# Remodelling an antibody interface with Calanoida profilin

The target is profilin from Calanoida.

Target sequence: MSWQQYVDTQMIQKQMSKAAIAGQDGSIWAKSNGFNLTPDEVKKILDSYNDPSILASGGINIEGRKYFFLSGTDDVIRGKQGKGGVHLVKTTQTLLIGIYEEPMAPAQAATITESLGEYLKGFGY

Starting antibody Fv: VH: EVKLEESGGGLVQPGRSMKLSCVASGFDFSNSFMNWVRQSPEKGLEWIAQILPKKFGSETYYSDSVKGRFTISRDDSKSSVYLQMKNLRSEDMGIYYCTWVQPYDDNWGQGTSVTVSS VL: DVVMTQTPLSLPVSLGDQASISCRSSQSLDPKDNFNFLHWYLQKPGQSPKLLIHRTSNRASGVPDRFSGSGSGTDFTLKISRVEAEDLGVYFCSQRSPESATFGGGTKLELK

Co-folded model of the target and the binder:
């Protein structure tokens, strides 16, 4: 299965609004159609895993839009914008980016994004 | 110590069925990605099937050469993986290995021999 | 399916020689292009294959540093700096995705 197939079948077909898989150098390996994610945005997200204070003061910027930082762990960062949000999962070699909107609940977005992350980590990604 | 022990091979006539077993120990079997790989003089090493961990619904994948004829299954309570082979053909002959796939390693059993002959 | 082509089929050596084995894939195995790892295996006589190198260049546990892997895209190489008797056997390259794998035809490393 290609990176684009993982985005399409494991995230978008499961009703995420937008999704991407990126490398930890900031390069975007696959993304859903019309997702205007930039490598600079990916790099800033990756930096925030090392320094969470960036998120508390600046939020999470995706497509030039700010998501309010809700919570984070070593691997998972959550943000909110209105009734939608973003679920970010860092794996060994990737960053998974999931944007959700109503009617998807944050817990559903977490399950979808984190399940793919656990699968990729099981193969060394 | 990781151990994988295959059994159930032997001589079988074309068109007949055979079930291979693999008993595992030394690791968390229920969270394991388990595979069958066969080796023949003519085709070399050939991946046959995979069954995913329980947390991924134990989903299965097959090579095109066996799809529809072979079924991989697991019994986590017995730390065992199986390969049900139906409608066997001469090209199915070989040594069948059970493998445990990990992020940066894999483990292979010693293999069980399958001979398809009239 | 990704086809893996190994050369040579047989590699006669003397102990102490440097050895080099080539593997070519029908599709790019770079992580950003495809979801595939390149592995190398050694099968000694009477044994099952054992992982030697994972993800192109990373030695598996217990593998001596005289083994090195390199390559990218479609072209990969396994090198042995000084062949020892325990290194004799058949070497396989493999590509692996989470849902499938394919193997090269093998290269027999044997004494002259």
């Amino acid at each position: 299965m290609s990176w684009q197939q993982y985005v399409d079948t494991q995230m978008i077909q499961k009703q995420m609004s937008k999704a991407a898989i990126a490398g930890q150098d900031g390069s975007i390996w696959a993304k859903s159609n019309g997702f205007n994610l930039t490598p600079d945005e990916v790099k800033k997200i990756l930096d925030s895993y090392n320094d969470p204070s960036i998120l508390a003061s600046g939020g999470i910027n995706i497509e030039g839009r700010k998501y309010f930082f809700l919570s984070g762990t070593d691997d998972v960062i959550r943000g909110k914008q209105g009734k939608g949000g973003v679920h970010l999962v860092k794996t060994t070699q990737t960053l998974l980016i999931g944007i959700y909107e109503e009617p998807m609940a944050p817990a559903q977005a977490a399950t979808i994004t984190e399940s793919l992350g656990e699968y990729l980590k099981g193969f060394g990604y | 110590e990781v151990k994988l022990e295959e059994s159930g091979g032997g001589l079988v006539q074309p068109g007949r069925s055979m079930k291979l077993s693999c008993v595992a120990s030394g690791f968390d079997f229920s969270n394991s990605f388990m595979n069958w790989v066969r080796q023949s003089p003519e085709k070399g090493l050939e991946w046959i099937a995979q069954i995913l961990p329980k947390k991924f619904g134990s989903e299965t994948y097959y090579s095109d050469s066996v799809k529809g004829r072979f079924t991989i299954s697991r019994d986590d309570s017995k730390s065992s993986v199986y390969l049900q082979m139906k409608n066997l053909r001469s090209e199915d002959m070989g040594i069948y290995y059970c493998t445990w796939v990990q992020p940066y390693d894999d483990n292979w059993g010693q293999g069980t021999s399958v001979t398809v002959s009239s | 399916d990704v086809v893996m082509t190994q050369t040579p089929l047989s590699l006669p050596v003397s102990l102490g020689d440097q050895a080099s084995i080539s593997c070519r894939s029908s599709q790019s195995l770079d992580p950003k292009d495809n979801f595939n790892f390149l592995h190398w295996y050694l099968q000694k006589p009477g044994q099952s294959p054992k992982l030697l190198i994972h993800r192109t260049s990373n030695r598996a546990s217990g593998v001596p540093d005289r083994f090195s892997g390199s390559g990218s895209g479609t072209d990969f190489t396994l090198k042995i700096s000084r062949v020892e008797a325990e290194d004799l056997g058949v070497y396989f390259c493999s590509q692996r995705s989470p849902e499938s794998a394919t193997f090269g035809g093998g290269t027999k490393l044997e004494l002259k």

All structures and outcomes here are computed, and none has been checked by experiment.

## The light chain at profilin's termini

The first candidate combines L:F37Y, L:R55G and L:R96K and is predicted to be strongly deleterious. (H: and L: mark the heavy and light chains, each numbered sequentially; unprefixed residues are profilin's.) In the starting design, our initial reference, L:Phe37 rests on Gly124 and Tyr125, L:Arg55 grazes Gln93, and L:Arg96 has no stable contact. The candidate cannot be placed reliably, so the responsible replacement is unknown.

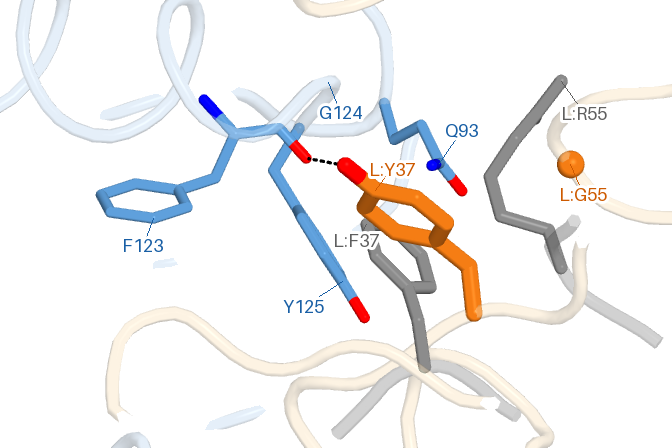
L:F37Y and L:R55G near Gln93, Gly124 and Tyr125, with old side chains gray, new ones orange and target residues blue. Here and below, any dashes link polar atoms that lie close in one sampled model; the text counts only contacts that most of the models share.

Together, H:F33Y, L:N34G and L:F35M are predicted to be beneficial. L:Met35 keeps the phenylalanine's partners, Trp3, Tyr6, Leu120 and Tyr125, and a flexible side chain may settle more easily among those rings. H:Tyr33 retains Phe123 but loses Tyr119, position L:34 remains peripheral, and L:Glu99 gains packing against Met1. No single change can take the credit, and all three enter the reference.

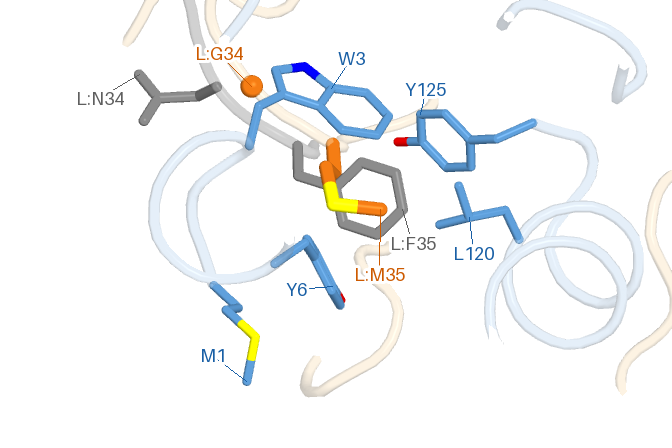
L:F35M and L:N34G beside Trp3, Tyr6, Leu120 and Tyr125.

For H:P103Y, L:M35S and L:E99A, the prediction is sharply deleterious, and no dependable pose emerges. Serine offers little to the hydrophobic patch that L:Met35 covered, and alanine cannot reproduce L:Glu99's hydrogen bonds to Tyr6, Tyr119 and the Met1 backbone. Tyrosine also adds bulk where H:Pro103 met Gly122. Any of these could matter.

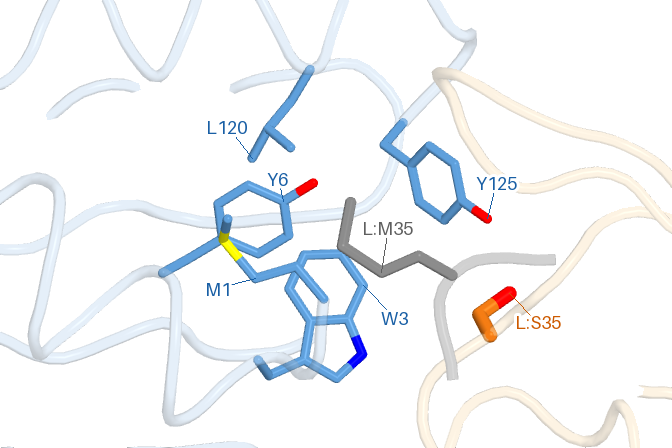
L:M35S overlaid on the earlier pose, with Trp3, Tyr6, Leu120 and Tyr125.

## CDR-H3, CDR-L1 and the C-terminal helix

H:V101H, H:P103A and L:M35P are predicted to be strongly beneficial. H:His101 reaches Phe123, where valine had no steady partner. H:Ala103 forms a backbone-to-backbone hydrogen bond with Gly122, plausibly using the amide hydrogen that proline lacks.

L:Pro35 gives up Leu120 but lies against Met1, Ser2, Trp3, Tyr6 and Tyr125, and its backbone hydrogen-bonds to Tyr125. Nearby, L:Phe37 gains a backbone bond to Tyr125, L:Pro98 packing against the same residue, and L:Glu99 packing against Tyr6. The compact proline ring may shape CDR-L1 to fit both ends of profilin at once. This candidate becomes the reference.

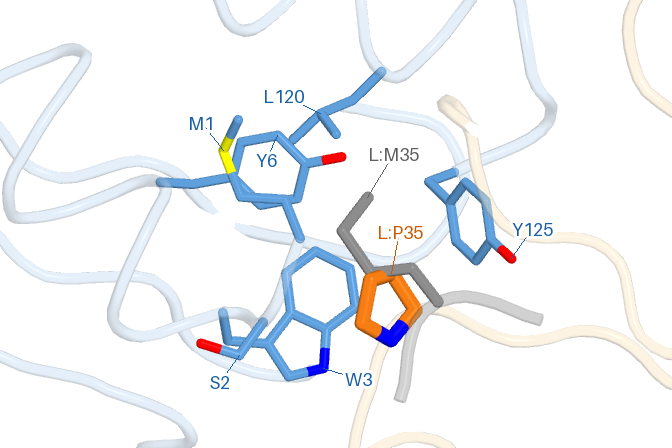
L:M35P among Met1, Ser2, Trp3, Tyr6, Leu120 and Tyr125.

The pair H:L52N and H:D106E comes out neutral in the prediction. Asparagine in CDR-H2 only brushes Tyr119, which leucine packed against, suggesting that this contact contributes little. Neither acid at H:106 engages profilin consistently. The reference is unchanged.

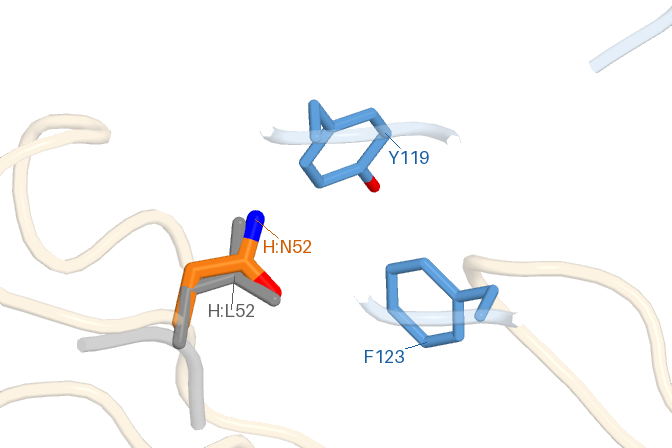
H:L52N near Tyr119 and Phe123.

Restoring two starting residues with H:A103P and L:P35F is predicted to be highly deleterious. H:Pro103 touches Gly122 and Gly124 without the hydrogen bond. L:Phe35 reaches Leu120 and Phe123 but loses Met1, Ser2 and its backbone bond to Tyr125. L:Phe37's bond and L:Pro98's packing to Tyr125 also go, as does H:Tyr33's hold on Tyr119, which the reference had recovered. H:His101 is still present, so it apparently cannot sustain the earlier gain alone.

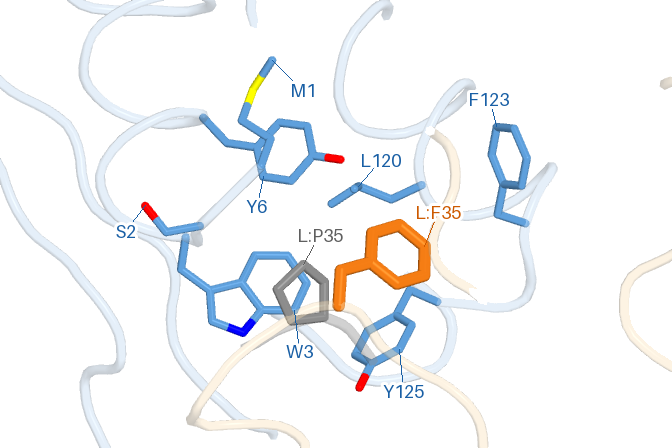
L:P35F beside Met1, Ser2, Trp3, Tyr6, Phe123 and Tyr125.

## CDR-H2 and the light-chain loops around Tyr119 and Tyr125

A candidate carrying H:F56T, L:G34I and L:P35Y is predicted to be severely deleterious, and its placement is uncertain. Threonine removes the ring that covered Glu118 and Tyr119. The other two replacements add bulk beside Trp3, and the loop may depend on the backbone shapes that glycine and proline allow.

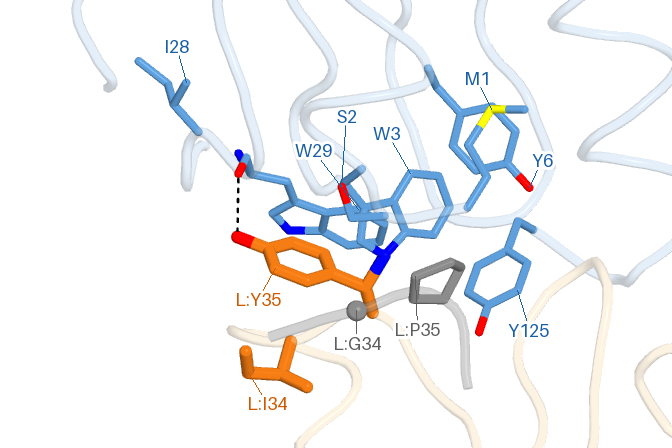
L:P35Y and L:G34I near Trp3, Tyr6, Trp29 and Tyr125.

With H:F56W and L:P98G, the predicted effect is strongly deleterious. The larger indole keeps Glu118 but trades Tyr119 for Ser115. Glycine in CDR-L3 scarcely reaches Tyr119 and Phe123, whereas proline packed against both and Tyr125. H:His101 also loses Phe123, and L:Glu99 its packing on Tyr6. Poorer coverage of the target's aromatic rings is a likely explanation.

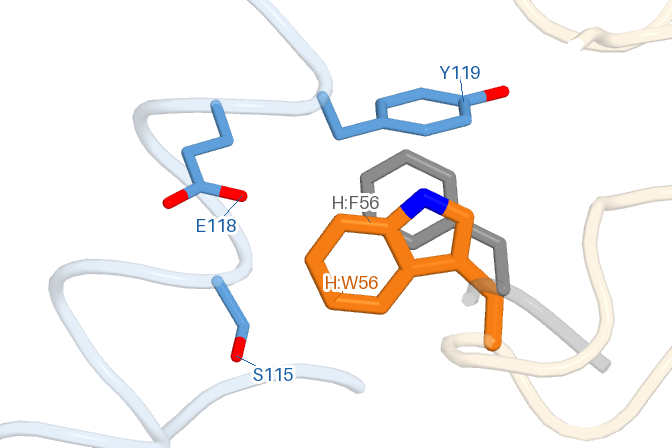
H:F56W beside Ser115, Glu118 and Tyr119.

H:Y33F, H:Y104E and L:P35F are predicted to be very deleterious as a set. H:Phe33 keeps Gly122 and Phe123 but drops Tyr119. H:Tyr104 packed against Gly124 and hydrogen-bonded to its backbone; glutamate does neither, and may be unwelcome near the C-terminal carboxylate. L:Phe35 again forfeits Met1, Ser2 and its bond to Tyr125. L:Gly34 picks up a backbone bond to Tyr125, but L:Phe37 loses its own.

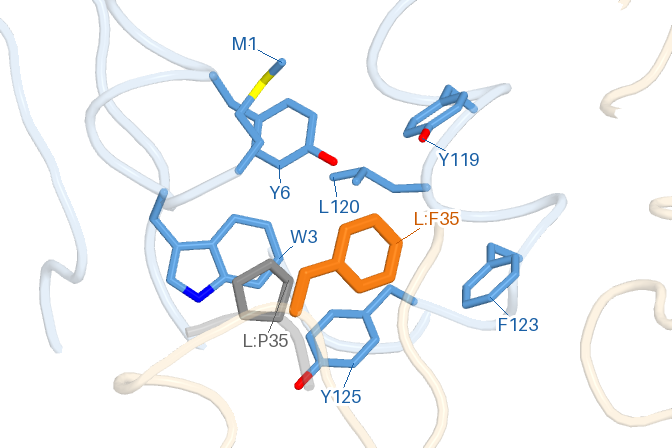
L:P35F with Trp3, Tyr6, Tyr119, Leu120, Phe123 and Tyr125.

Combining H:A103P, H:Y104E and L:P35F is likewise predicted to be strongly deleterious. CDR-H3 loses its hydrogen bonds to both Gly122 and Gly124, while L:Phe35 takes the same partners as in the previous candidate. New contacts from L:Pro31 and L:Gly34 to Tyr125, and from L:Arg55 to Gly124, do not appear to compensate. The other two replacements already fared poorly without H:Y104E, so its own cost remains unclear.

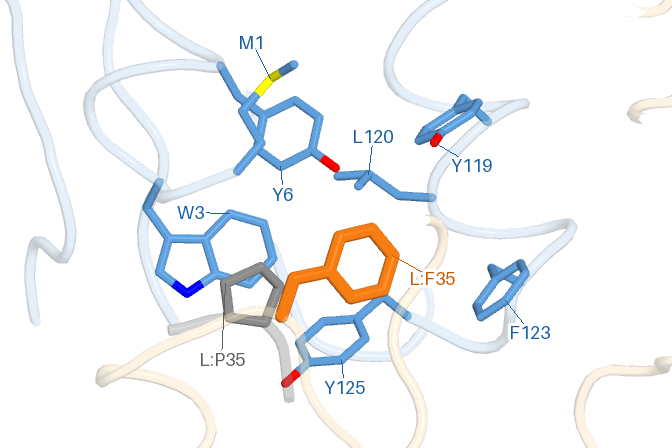
L:P35F against Trp3, Tyr6, Tyr119, Phe123 and Tyr125.

The modelled outcome of H:F56I, L:N36F and L:P98M is heavily deleterious. Isoleucine keeps Tyr119 but loses Glu118, and L:Phe36 preserves the asparagine's backbone bond to Tyr125. L:Met98 adds Tyr6 and Leu120 to proline's partners, yet L:Phe37 loses its bond to Tyr125 and H:Tyr33 leaves Gly122. Wider reach need not mean better fit, and proline's rigidity may matter here.

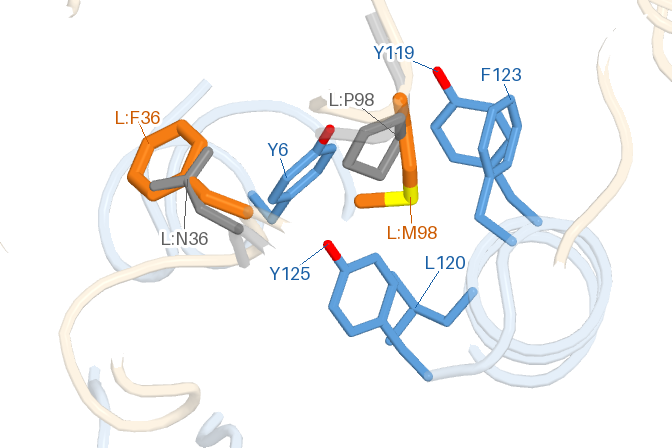
L:P98M and L:N36F near Tyr6, Tyr119, Leu120, Phe123 and Tyr125.

## CDR-H1 and its light-chain partners

H:Y33Q with L:D33N is predicted to be markedly deleterious. Glutamine touches Phe123 and hydrogen-bonds to Tyr119, but no longer covers Gly122, and H:Phe56 shifts from Glu118 to Ser115. L:Asn33 stays marginal, skimming Trp3 and Trp29. Losing the broad ring at H:33 may be costly, though these modest contact changes do not fully explain the drop.

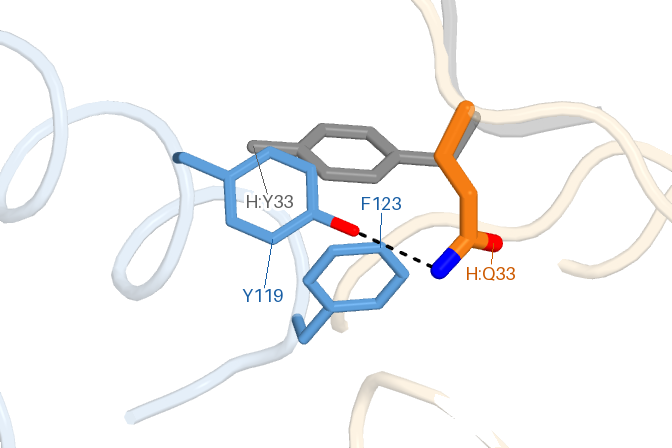
H:Y33Q at Tyr119 and Phe123, with the old binder overlaid on the new pose.

Introducing H:Y33V, H:L52Y and L:E99I has a strongly deleterious predicted effect and leaves no trustworthy pose. Valine shortens the side chain facing Gly122 and Phe123, while tyrosine enlarges one next to Tyr119. Isoleucine cannot supply L:Glu99's hydrogen bonds. Both candidates lacking that glutamate fail to dock convincingly, although each carries other replacements.

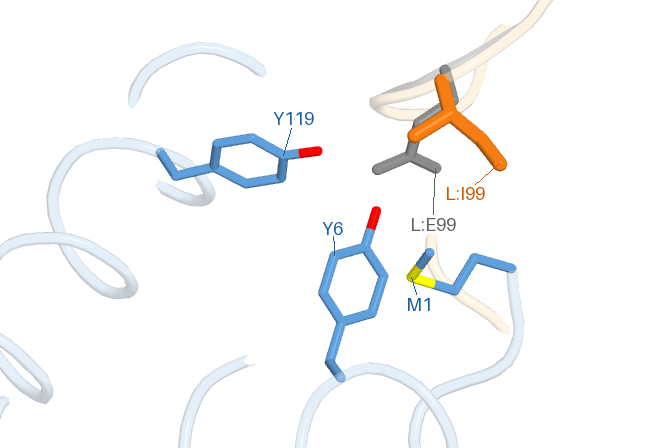
L:E99I near Met1, Tyr6 and Tyr119.

H:N31K and L:F37R are predicted to be beneficial. Position H:31 has no stable contact before or after. L:Arg37 still packs against Tyr125 and hydrogen-bonds to Gln93, which phenylalanine only touched. Its long, polar-tipped side chain seems suited to this edge, and its charge may complement the nearby C-terminus. L:Gly34 gains a backbone bond to Trp3, while the backbone bonds from L:36 and L:37 to Tyr125 disappear, along with H:Tyr33's contact with Tyr119. Arginine is the likelier contributor, but is not tested alone. Both replacements join the reference.

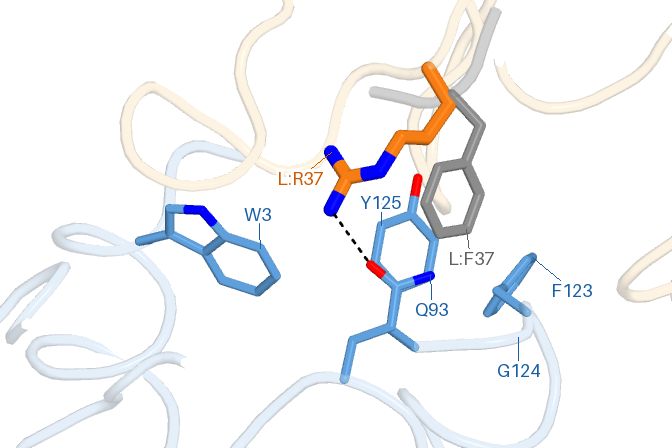
L:F37R with Trp3, Gln93, Gly124 and Tyr125.

Against this reference, L:K32F and L:P35F are predicted to be strongly deleterious. L:Phe32 rests on Trp29 much as lysine did. L:Phe35, however, keeps no steady contact with profilin, and L:Glu99 loses its packing on Tyr6. The lost proline contacts are the more apparent cause.

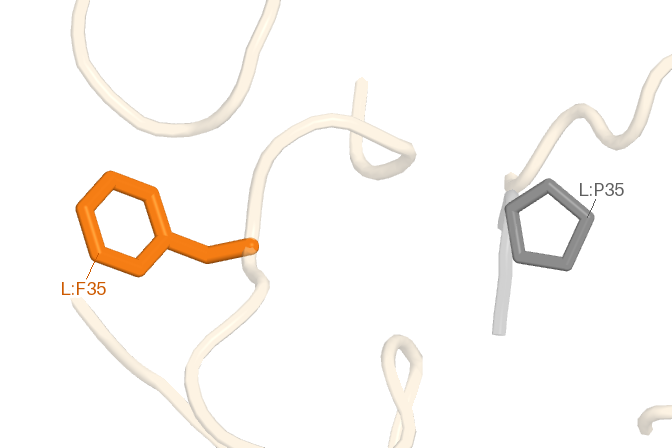
L:P35F with the old binder overlaid on the new pose and no target residue close enough to draw.

## The assembled interface

The best design carries H:N31K, H:F33Y, H:V101H, H:P103A, L:N34G, L:F35P and L:F37R. It is predicted to be a large improvement on the start, with a confidently modelled interface.

Final sequence: VH: EVKLEESGGGLVQPGRSMKLSCVASGFDFSKSYMNWVRQSPEKGLEWIAQILPKKFGSETYYSDSVKGRFTISRDDSKSSVYLQMKNLRSEDMGIYYCTWHQAYDDNWGQGTSVTVSS VL: DVVMTQTPLSLPVSLGDQASISCRSSQSLDPKDGPNRLHWYLQKPGQSPKLLIHRTSNRASGVPDRFSGSGSGTDFTLKISRVEAEDLGVYFCSQRSPESATFGGGTKLELK

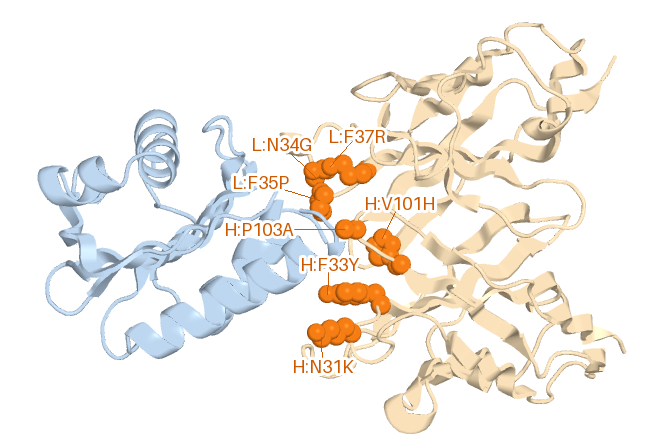
The final complex, with profilin pale blue, the antibody pale orange and side chains that differ from the start as orange spheres.

The predictions favor a binder that spans profilin's neighbouring termini and covers their aromatic rings. In the light chain, that means compact, rigid prolines at L:35, against Met1 to Trp3, Tyr6 and Tyr125, and at L:98, against Tyr119, Phe123 and Tyr125. They also favor glycine at L:34 beside Trp3, glutamate at L:99 to hydrogen-bond with Met1, Tyr6 and Tyr119, and arginine at L:37 to reach Gln93.

In the heavy chain, the preferred arrangement puts rings over the C-terminal helix and tail: H:Phe56 on Glu118 and Tyr119, H:Tyr33 and H:His101 on Phe123, and H:Tyr104 on Gly124. Alanine is favored at H:103, although its bond to Gly122 is not evident in the final model. H:52 tolerates asparagine, and H:106 either acid.

The predictions argue against large aromatics at L:35, removing L:Pro98 or L:Glu99, resizing H:Phe56, and placing non-aromatic residues at H:33 or H:104. Because every candidate changes several residues, these preferences rest on combinations rather than isolated replacements.